Engineer: The target is a MarR-type helix-turn-helix protein from Pseudomonadota, possibly just one domain of it, and the binder is a 114-residue nanobody.

The target sequence is: MPIRSKCACTRVRRAARVLTSLYDEALATTGLTIAQFALLRAVGRLETPNVSELAEEMALERSTLGRNVLVLQRMRLLDVTEGDDLRARRITMTTRAQRLVSSCLPKWEQAQRKVEARLGKEGVSTLFGLLERLEAVT

The starting binder is: QVQLVETGGGLVQPGGSLRLSCTASGFTSRIQFMTWYRQAPGKQRELVAVIDIKYGPINYTDSVRGRFTISRDNTKNMVYLQMNSLKPEDTAVYYCNVDLGYSWGQGTQVTVSS

Here is the predicted structure of the unmutated complex.
Amino acid sequence: MPIRSKCACTRVRRAARVLTSLYDEALATTGLTIAQFALLRAVGRLETPNVSELAEEMALERSTLGRNVLVLQRMRLLDVTEGDDLRARRITMTTRAQRLVSSCLPKWEQAQRKVEARLGKEGVSTLFGLLERLEAVT
Amino acid sequence: QVQLVETGGGLVQPGGSLRLSCTASGFTSRIQFMTWYRQAPGKQRELVAVIDIKYGPINYTDSVRGRFTISRDNTKNMVYLQMNSLKPEDTAVYYCNVDLGYSWGQGTQVTVSS
Repeated sequence: MPIRSKCACTRVRRAARVLTSLYDEALATTGLTIAQFALLRAVGRLETPNVSELAEEMALERSTLGRNVLVLQRMRLLDVTEGDDLRARRITMTTRAQRLVSSCLPKWEQAQRKVEARLGKEGVSTLFGLLERLEAVT
Repeated sequence: QVQLVETGGGLVQPGGSLRLSCTASGFTSRIQFMTWYRQAPGKQRELVAVIDIKYGPINYTDSVRGRFTISRDNTKNMVYLQMNSLKPEDTAVYYCNVDLGYSWGQGTQVTVSS
């Protein structure tokens, strides 16, 4: 029987890694990871964000986000406008990215179904409520 | 917060057609995806069709591709599902949803029987 940590942070991080693998597998044929899919979704939600706005949305350090954006730019999934002012640099999804995100949705739903099958609808609702409470640290 | 109202369900014979409508109200400007799901008795809810109302791309589950068409009114937050060549296995409660499960409508019953 495995020894399980009593540290909330350790337990959540382990669960996140397990879920990341599950969703990455569901998206494997698309060429996107779940992290890349989530980043593209965030760009769509924020419309034309700059790096700072997108990093805040993703709860990531700016340097980490910047590297992730560069990867997606190289994949021709993001465009970044040039400018002297950092606030003038805007991030948008390419047409290729818009279509790719749409094609990922049914596969992403398969992963959602696996999570729901393990937890039940009530379990998923409870999990999201608990996560929201944890994230509301002030 | 978004409120969703589905309409257009009913009883129809195999091979028939129905058109479902979803009206969204109370929404924020952050709605990007509208989806149709269905749930047959004793089965898990499944995705049927999705439209990106911001950028336009559309996708379907394989079992309805070529028979169902999702569309939107460009001037309203209304989404339609045109259902043609209906089969008994299409019998379900159909639900409209926004942004991949954040809001649910009450659903509309579609019954396909001879």

Where do they meet?

Analyst: On a mostly helical target surface, formed by the stretch from R41 to E47 and residues from M93 onward. Numbering is sequential along each chain, with no antibody scheme. Every structure and outcome here is a computed prediction, with no laboratory measurement behind it.

Engineer: Each variant faces the incumbent, the best design so far, beginning with the starting binder. Its CDR2 residue P57 rests against target Q98 and R99. Might the P57L variant be expected to bind more poorly?

Analyst: Yes, much poorer binding is expected, so P57 stays. No reliable binding arrangement emerges, leaving no new contacts to inspect. Proline restricts the backbone, and leucine may let the loop lose a shape that suits this helix.

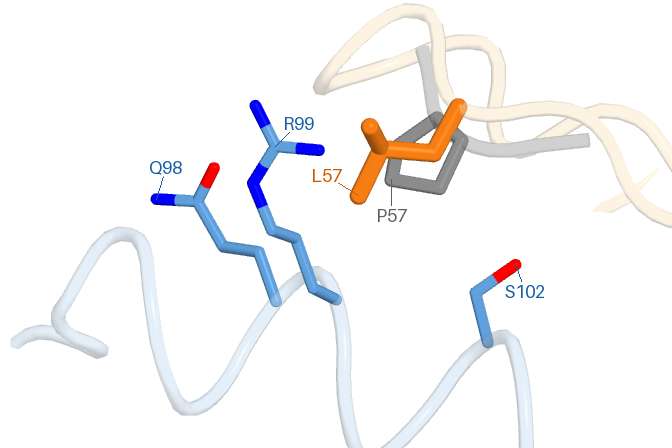
P57L beside target Q98, R99 and S102, with the old side chain gray, the new one orange and target residues blue. Throughout, dashed lines are the polar contacts of just the one model drawn; the discussion ignores those that don't recur across predictions.

Engineer: Binder S29, in CDR1, has no lasting contact with the target. With S29L, would the binder hold on more firmly?

Analyst: No, less firmly in the prediction, and S29 remains. Leucine finds no steady partner either, but the binder shifts. It gains contacts at target R41, G44 and V101, while losing others, including binder K54's hydrogen bond to the target G44 backbone. The effect seems indirect, perhaps through CDR1's shape.

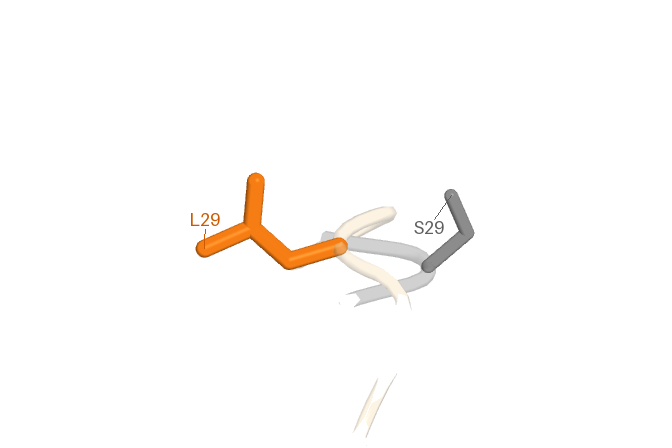
S29L, with the old binder laid onto the new pose and no target residue near enough to draw.

Engineer: Also in CDR1, F33 lies against target R41 and L105. F33I: keep or toss, binding-wise?

Analyst: Toss; predicted binding worsens sharply. The variant cannot be placed on the target with confidence. Isoleucine is still hydrophobic, but its shorter, branched side chain probably cannot cover the surface that a flat ring does.

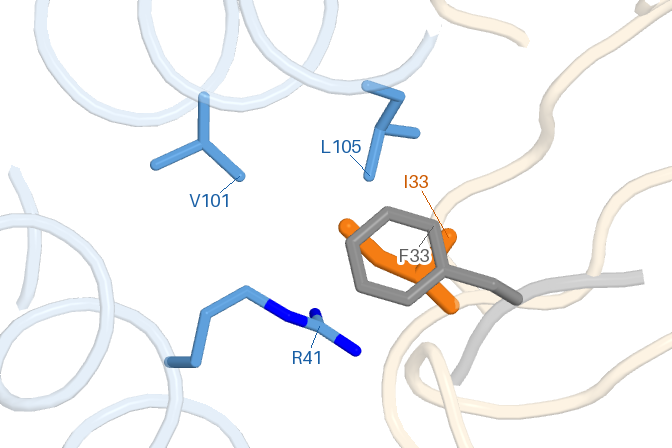
F33I with target R41, V101 and L105.

Engineer: In CDR3, Y102 has no consistent target partner. Imagine a binder differing from the incumbent only by Y102W. How would its affinity compare?

Analyst: Higher affinity is predicted, making this the incumbent. The tryptophan settles against target Q112, E116, V124 and F128. Elsewhere, binder R30 gains a salt bridge to target E47, and binder Q44 leaves target R113. The larger ring system likely reaches a partly hydrophobic patch that tyrosine covers less well.

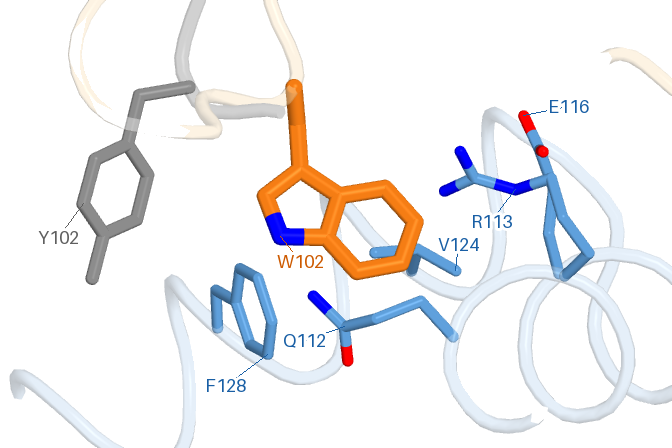
Y102W with target Q112, R113, E116, V124 and F128, the old binder laid onto the new pose.

Engineer: Nearby in CDR3, L100 touches target W108. Does L100F undermine what the incumbent already does well?

Analyst: Yes, it is predicted to undermine binding severely, so the incumbent stands. Phenylalanine touches both target L105 and W108, but binder L47 loses target E109, and binder K54 and Y55 lose their contacts with target G44. In this setting, the added bulk may nudge other parts of the interface apart.

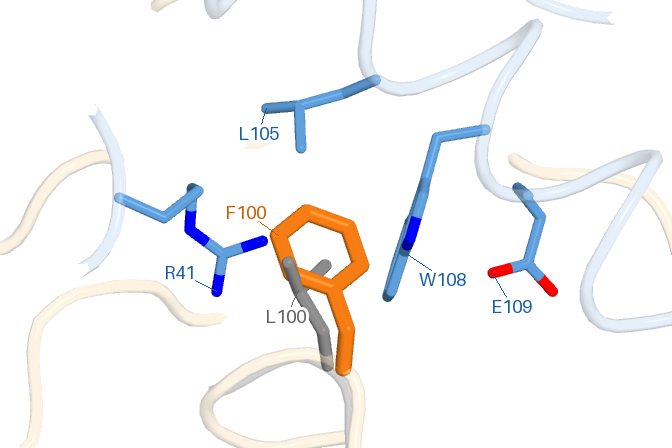
L100F with target R41, L105, W108 and E109.

Engineer: Take that same leucine against target W108. Might the L100E variant be expected to bind more poorly?

Analyst: Yes, poorer binding is expected, and the swap is dropped. Glutamate still touches target W108 and also meets target R41, forming a salt bridge. That pairing may not repay the cost of stripping water from a charge beside a hydrophobic surface.

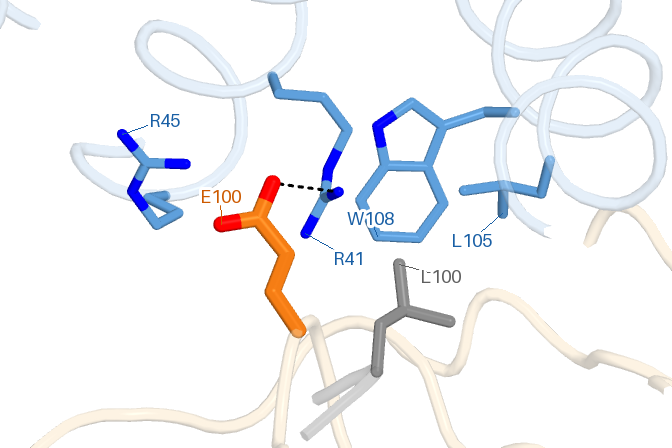
L100E with target R41, R45, L105 and W108.

Engineer: In CDR2, Y55 contacts target G44, M93 and Q98, while N59 lies against target S102 and S103. Would Y55S+N59F give a firmer hold?

Analyst: No, a looser hold is predicted, and neither swap carries forward. Serine has no stable contact, and phenylalanine sits on target P106 instead of the serines. Contacts rearrange elsewhere too: binder I58 gains a backbone hydrogen bond to target S102, while binder F33 loses target L105. Removing one ring or adding the other could be responsible; this pair cannot tell us which.

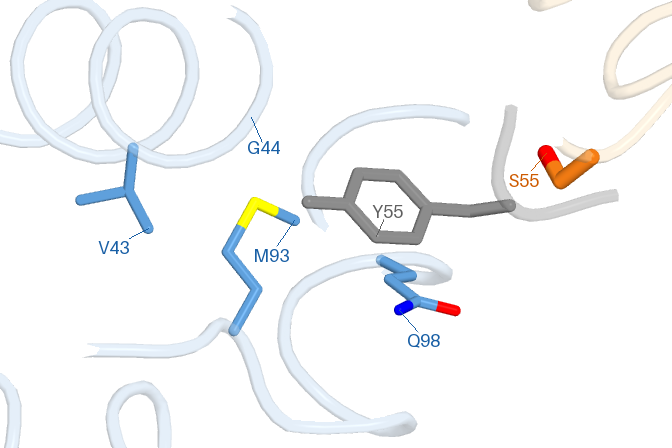
Y55S with target V43, G44, M93 and Q98.

Engineer: Binder F33 leans on target R41 and L105, whereas I58 in CDR2 only grazes target S102. F33W+I58H: keep or toss?

Analyst: Toss; computed binding is far worse. Tryptophan retains both partners and adds target V101, histidine still just brushes target S102, and binder K54 gains contact with target E47. These contacts do not explain the loss, and neither swap can be singled out.

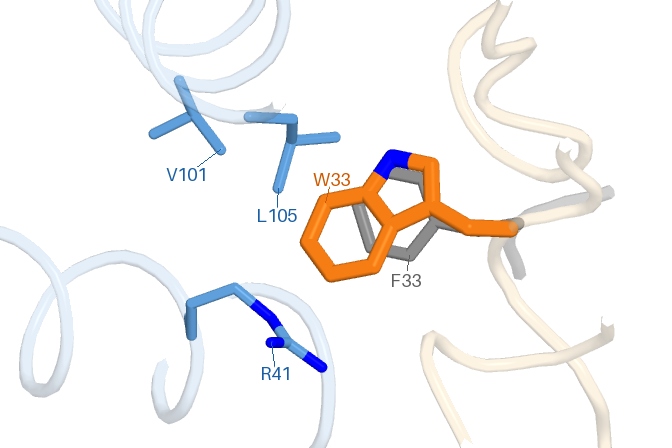
F33W with target R41, V101 and L105.

Engineer: Now imagine F33Q+P57R, replacing the binder's ring on target R41 and L105 and its proline on target Q98 and R99. How would affinity compare?

Analyst: Far lower affinity is expected, with no dependable model of the complex, so both swaps are discarded. Glutamine puts a polar group by a hydrophobic surface, and arginine could bring positive charge near target R99. Either or both might hurt.

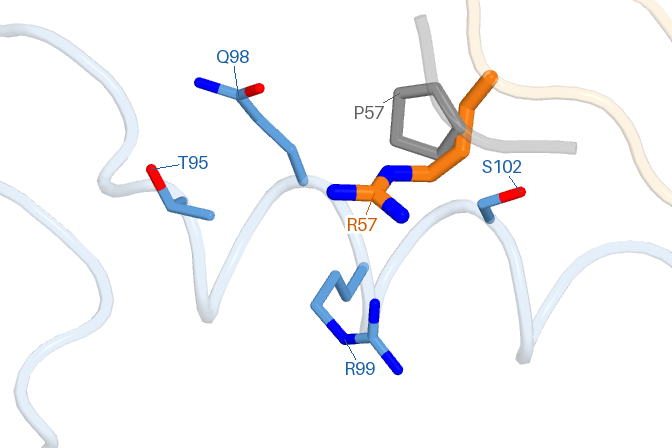
P57R with target T95, Q98, R99 and S102.

Engineer: F33V alone puts a small hydrophobic residue where the binder meets target R41 and L105. Does it undermine the incumbent?

Analyst: Yes, predicted binding falls steeply, and F33 stays. Again the binder's placement is uncertain. Together with the isoleucine result, this suggests that the position needs phenylalanine's reach and shape as well as its hydrophobicity.

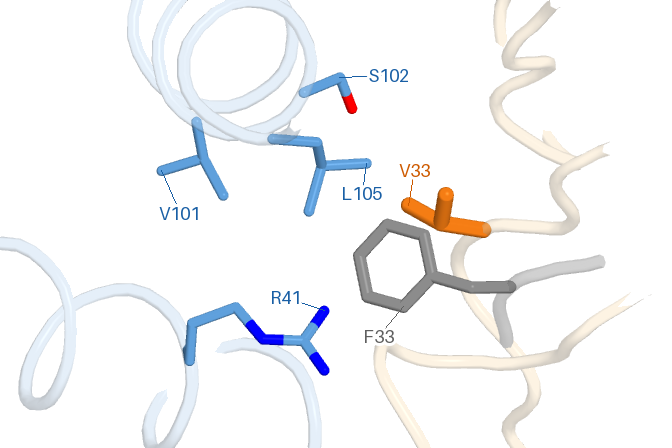
F33V with target R41, V101, S102 and L105.

Engineer: Back to binder Y55, against target G44, M93 and Q98. Might Y55F, which removes only the hydroxyl, bind more poorly?

Analyst: No; predicted binding is similar, and the incumbent keeps its tyrosine. Phenylalanine holds target G44 and Q98 but not M93, while binder K54 gains a salt bridge to target E47. The ring appears to do most of the work here.

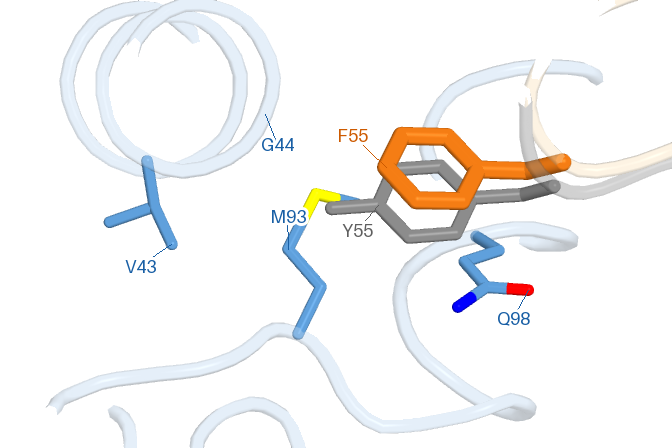
Y55F with target V43, G44, M93 and Q98.

Engineer: Pair that swap with one at binder W102, which covers target Q112, E116, V124 and F128. With Y55F+W102Y, would the binder hold on more firmly?

Analyst: No, it is expected to hold less firmly, so the incumbent is unchanged. Binder F55 again touches target G44 and Q98. The new tyrosine hydrogen-bonds to target Q112 and reaches V124 and F128, but not E116, and binder R30 loses its salt bridge. Since Y55F alone is about neutral, the smaller ring at binder position 102 is the likely cause.

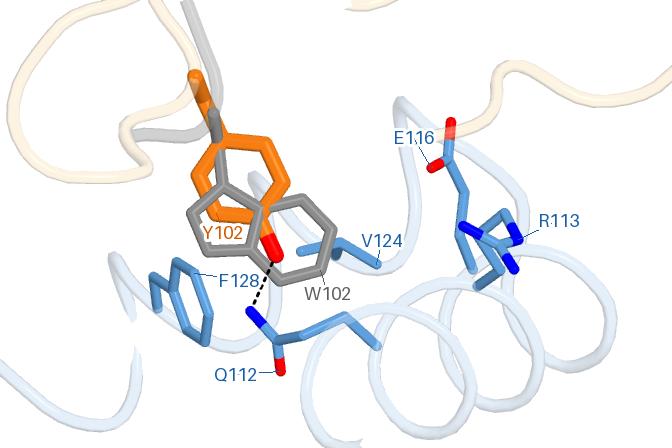
W102Y with target Q112, R113, E116, V124 and F128.

Engineer: Binder N59 sits against target S102 and S103. N59L: keep or toss?

Analyst: Toss; modelled binding weakens. Leucine trades the serines for target P106, as phenylalanine does. Despite added contacts at target V101 and V115, binder L47 and Y55 lose target E109 and G44, respectively. A purely hydrophobic side chain probably suits those polar serines poorly.

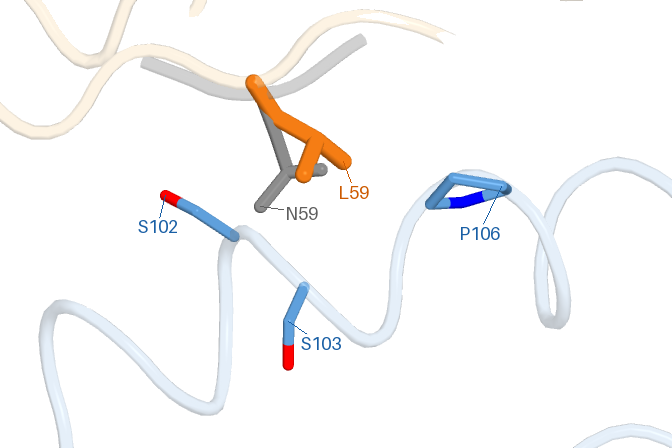
N59L with target S102, S103 and P106.

Engineer: In CDR3, L100 meets target W108, and W102 spans target Q112, E116, V124 and F128. Imagine L100T+W102L. Where would its affinity stand?

Analyst: Far below the incumbent's in the prediction, so neither swap is kept. No trustworthy bound structure emerges. Both side chains shrink, which plausibly leaves CDR3 too little hydrophobic surface, though their separate effects are unknown.

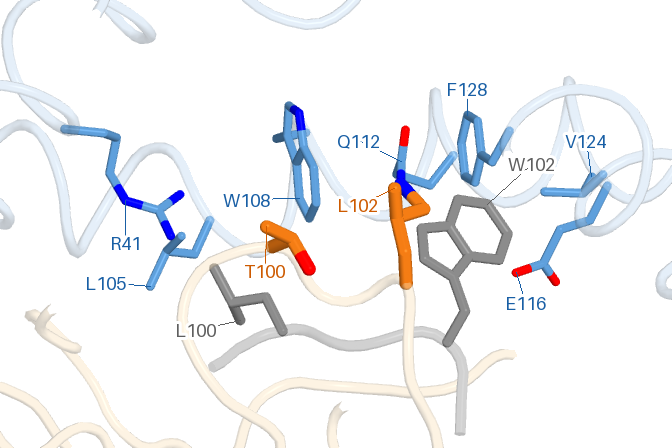
L100T+W102L with target R41, L105, W108, Q112, E116, V124 and F128.

Engineer: Consider binder N59 again, beside target S102 and S103. Does N59T undermine what the incumbent does well?

Analyst: No, it builds on it, with better predicted binding, and this becomes the incumbent. Threonine hydrogen-bonds to both the backbone and side chain of target S102, and nestles against that serine and target P106. Binder P57 now touches the serine too. Threonine likely fits because it offers a hydroxyl for the serine and a methyl for the proline, whereas leucine offers only hydrocarbon.

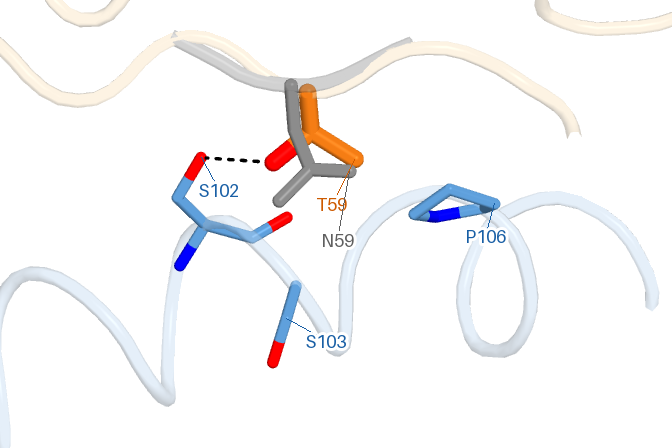
N59T with target S102, S103 and P106.

Engineer: Binder L100 still touches target W108, and its CDR3 neighbor G101 has no regular contact. Might L100F+G101E be expected to bind more poorly?

Analyst: No; it is expected to bind better, and both swaps join the incumbent. Phenylalanine contacts target L105 and W108, while glutamate has no steady partner. Binder Q44 gains a hydrogen bond to the backbone of target R113, although binder R45 also comes near that arginine's like charge.

L100F alone makes the same local contacts yet fares badly, so those do not explain the reversal. Glutamate might reshape the loop to accommodate the ring, but this binder also carries T59, and no variant isolates G101E.

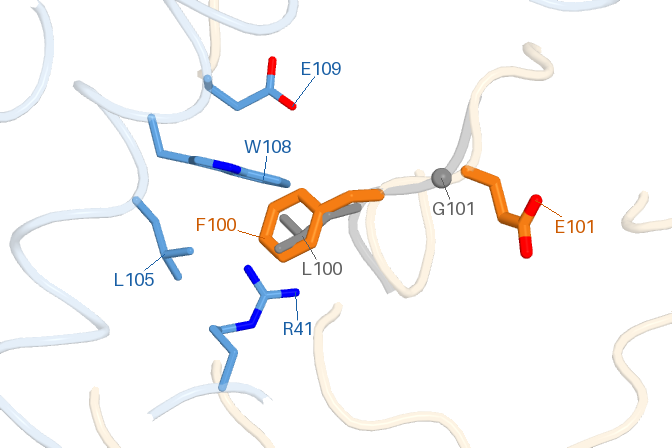
L100F+G101E with target R41, L105, W108 and E109.

Engineer: Binder I58 skims target S102, and binder F100 now rests on target L105 and W108. Would I58T+F100Y hold the target more firmly?

Analyst: No, much less firmly by prediction, and both swaps are dropped. Threonine remains marginal at target S102. Tyrosine leaves the hydrophobic pair to lie against and hydrogen-bond with target R45. Binder D99 gains a salt bridge to target R41, but binder W102 loses target Q112 and E116. The hydroxyl may draw the ring toward a polar partner and displace CDR3, though I58T could contribute.

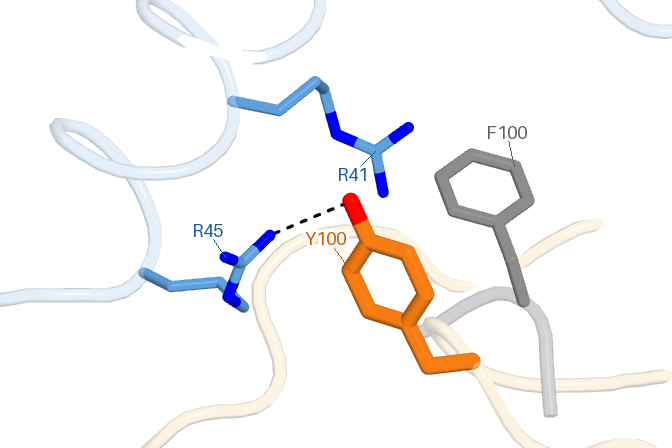
F100Y with target R41 and R45, the old binder laid onto the new pose.

Engineer: Which design comes out best overall?

Analyst: The one carrying N59T+L100F+G101E+Y102W. It is predicted to bind far better than the start, with a confidently modelled interface.

Its sequence is: QVQLVETGGGLVQPGGSLRLSCTASGFTSRIQFMTWYRQAPGKQRELVAVIDIKYGPITYTDSVRGRFTISRDNTKNMVYLQMNSLKPEDTAVYYCNVDFEWSWGQGTQVTVSS

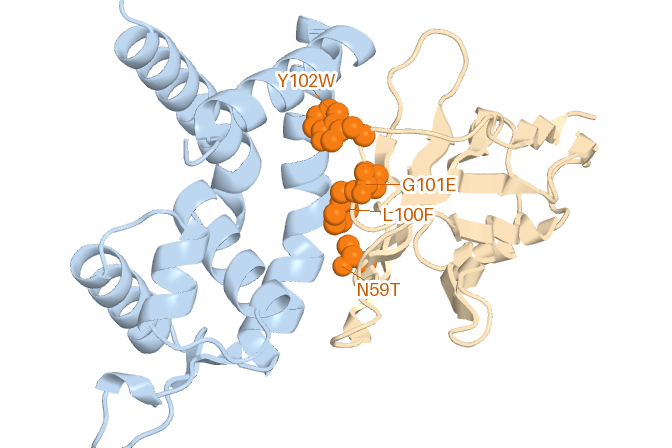
The whole final complex, target pale blue and binder pale orange, with side chains that differ from the start as orange spheres.

Engineer: So what does this target want from a binder?

Analyst: The predictions favor aromatic rings on its hydrophobic helical patches: binder F33 on target L105, binder W102 over target V124 and F128, and binder F100 on target L105 and W108. That last ring is favored only in the binder carrying E101 and T59; without them, leucine does better.

In CDR2, they favor tyrosine or phenylalanine at 55, proline at 57, and a small hydrogen-bonding threonine at 59, facing target S102. Around these, binder K54 pairs with target E47, and framework Y37 and L47 meet target E109, though no swap tests those positions.

They disfavor smaller aliphatic residues at binder position 33, leucine at 29, 57 or 59, glutamate at 100, and shrinking W102. Paired swaps placing a hydroxyl at 100 also fare badly. An added contact or salt bridge is not enough by itself, since several variants gain one and are still predicted to bind worse.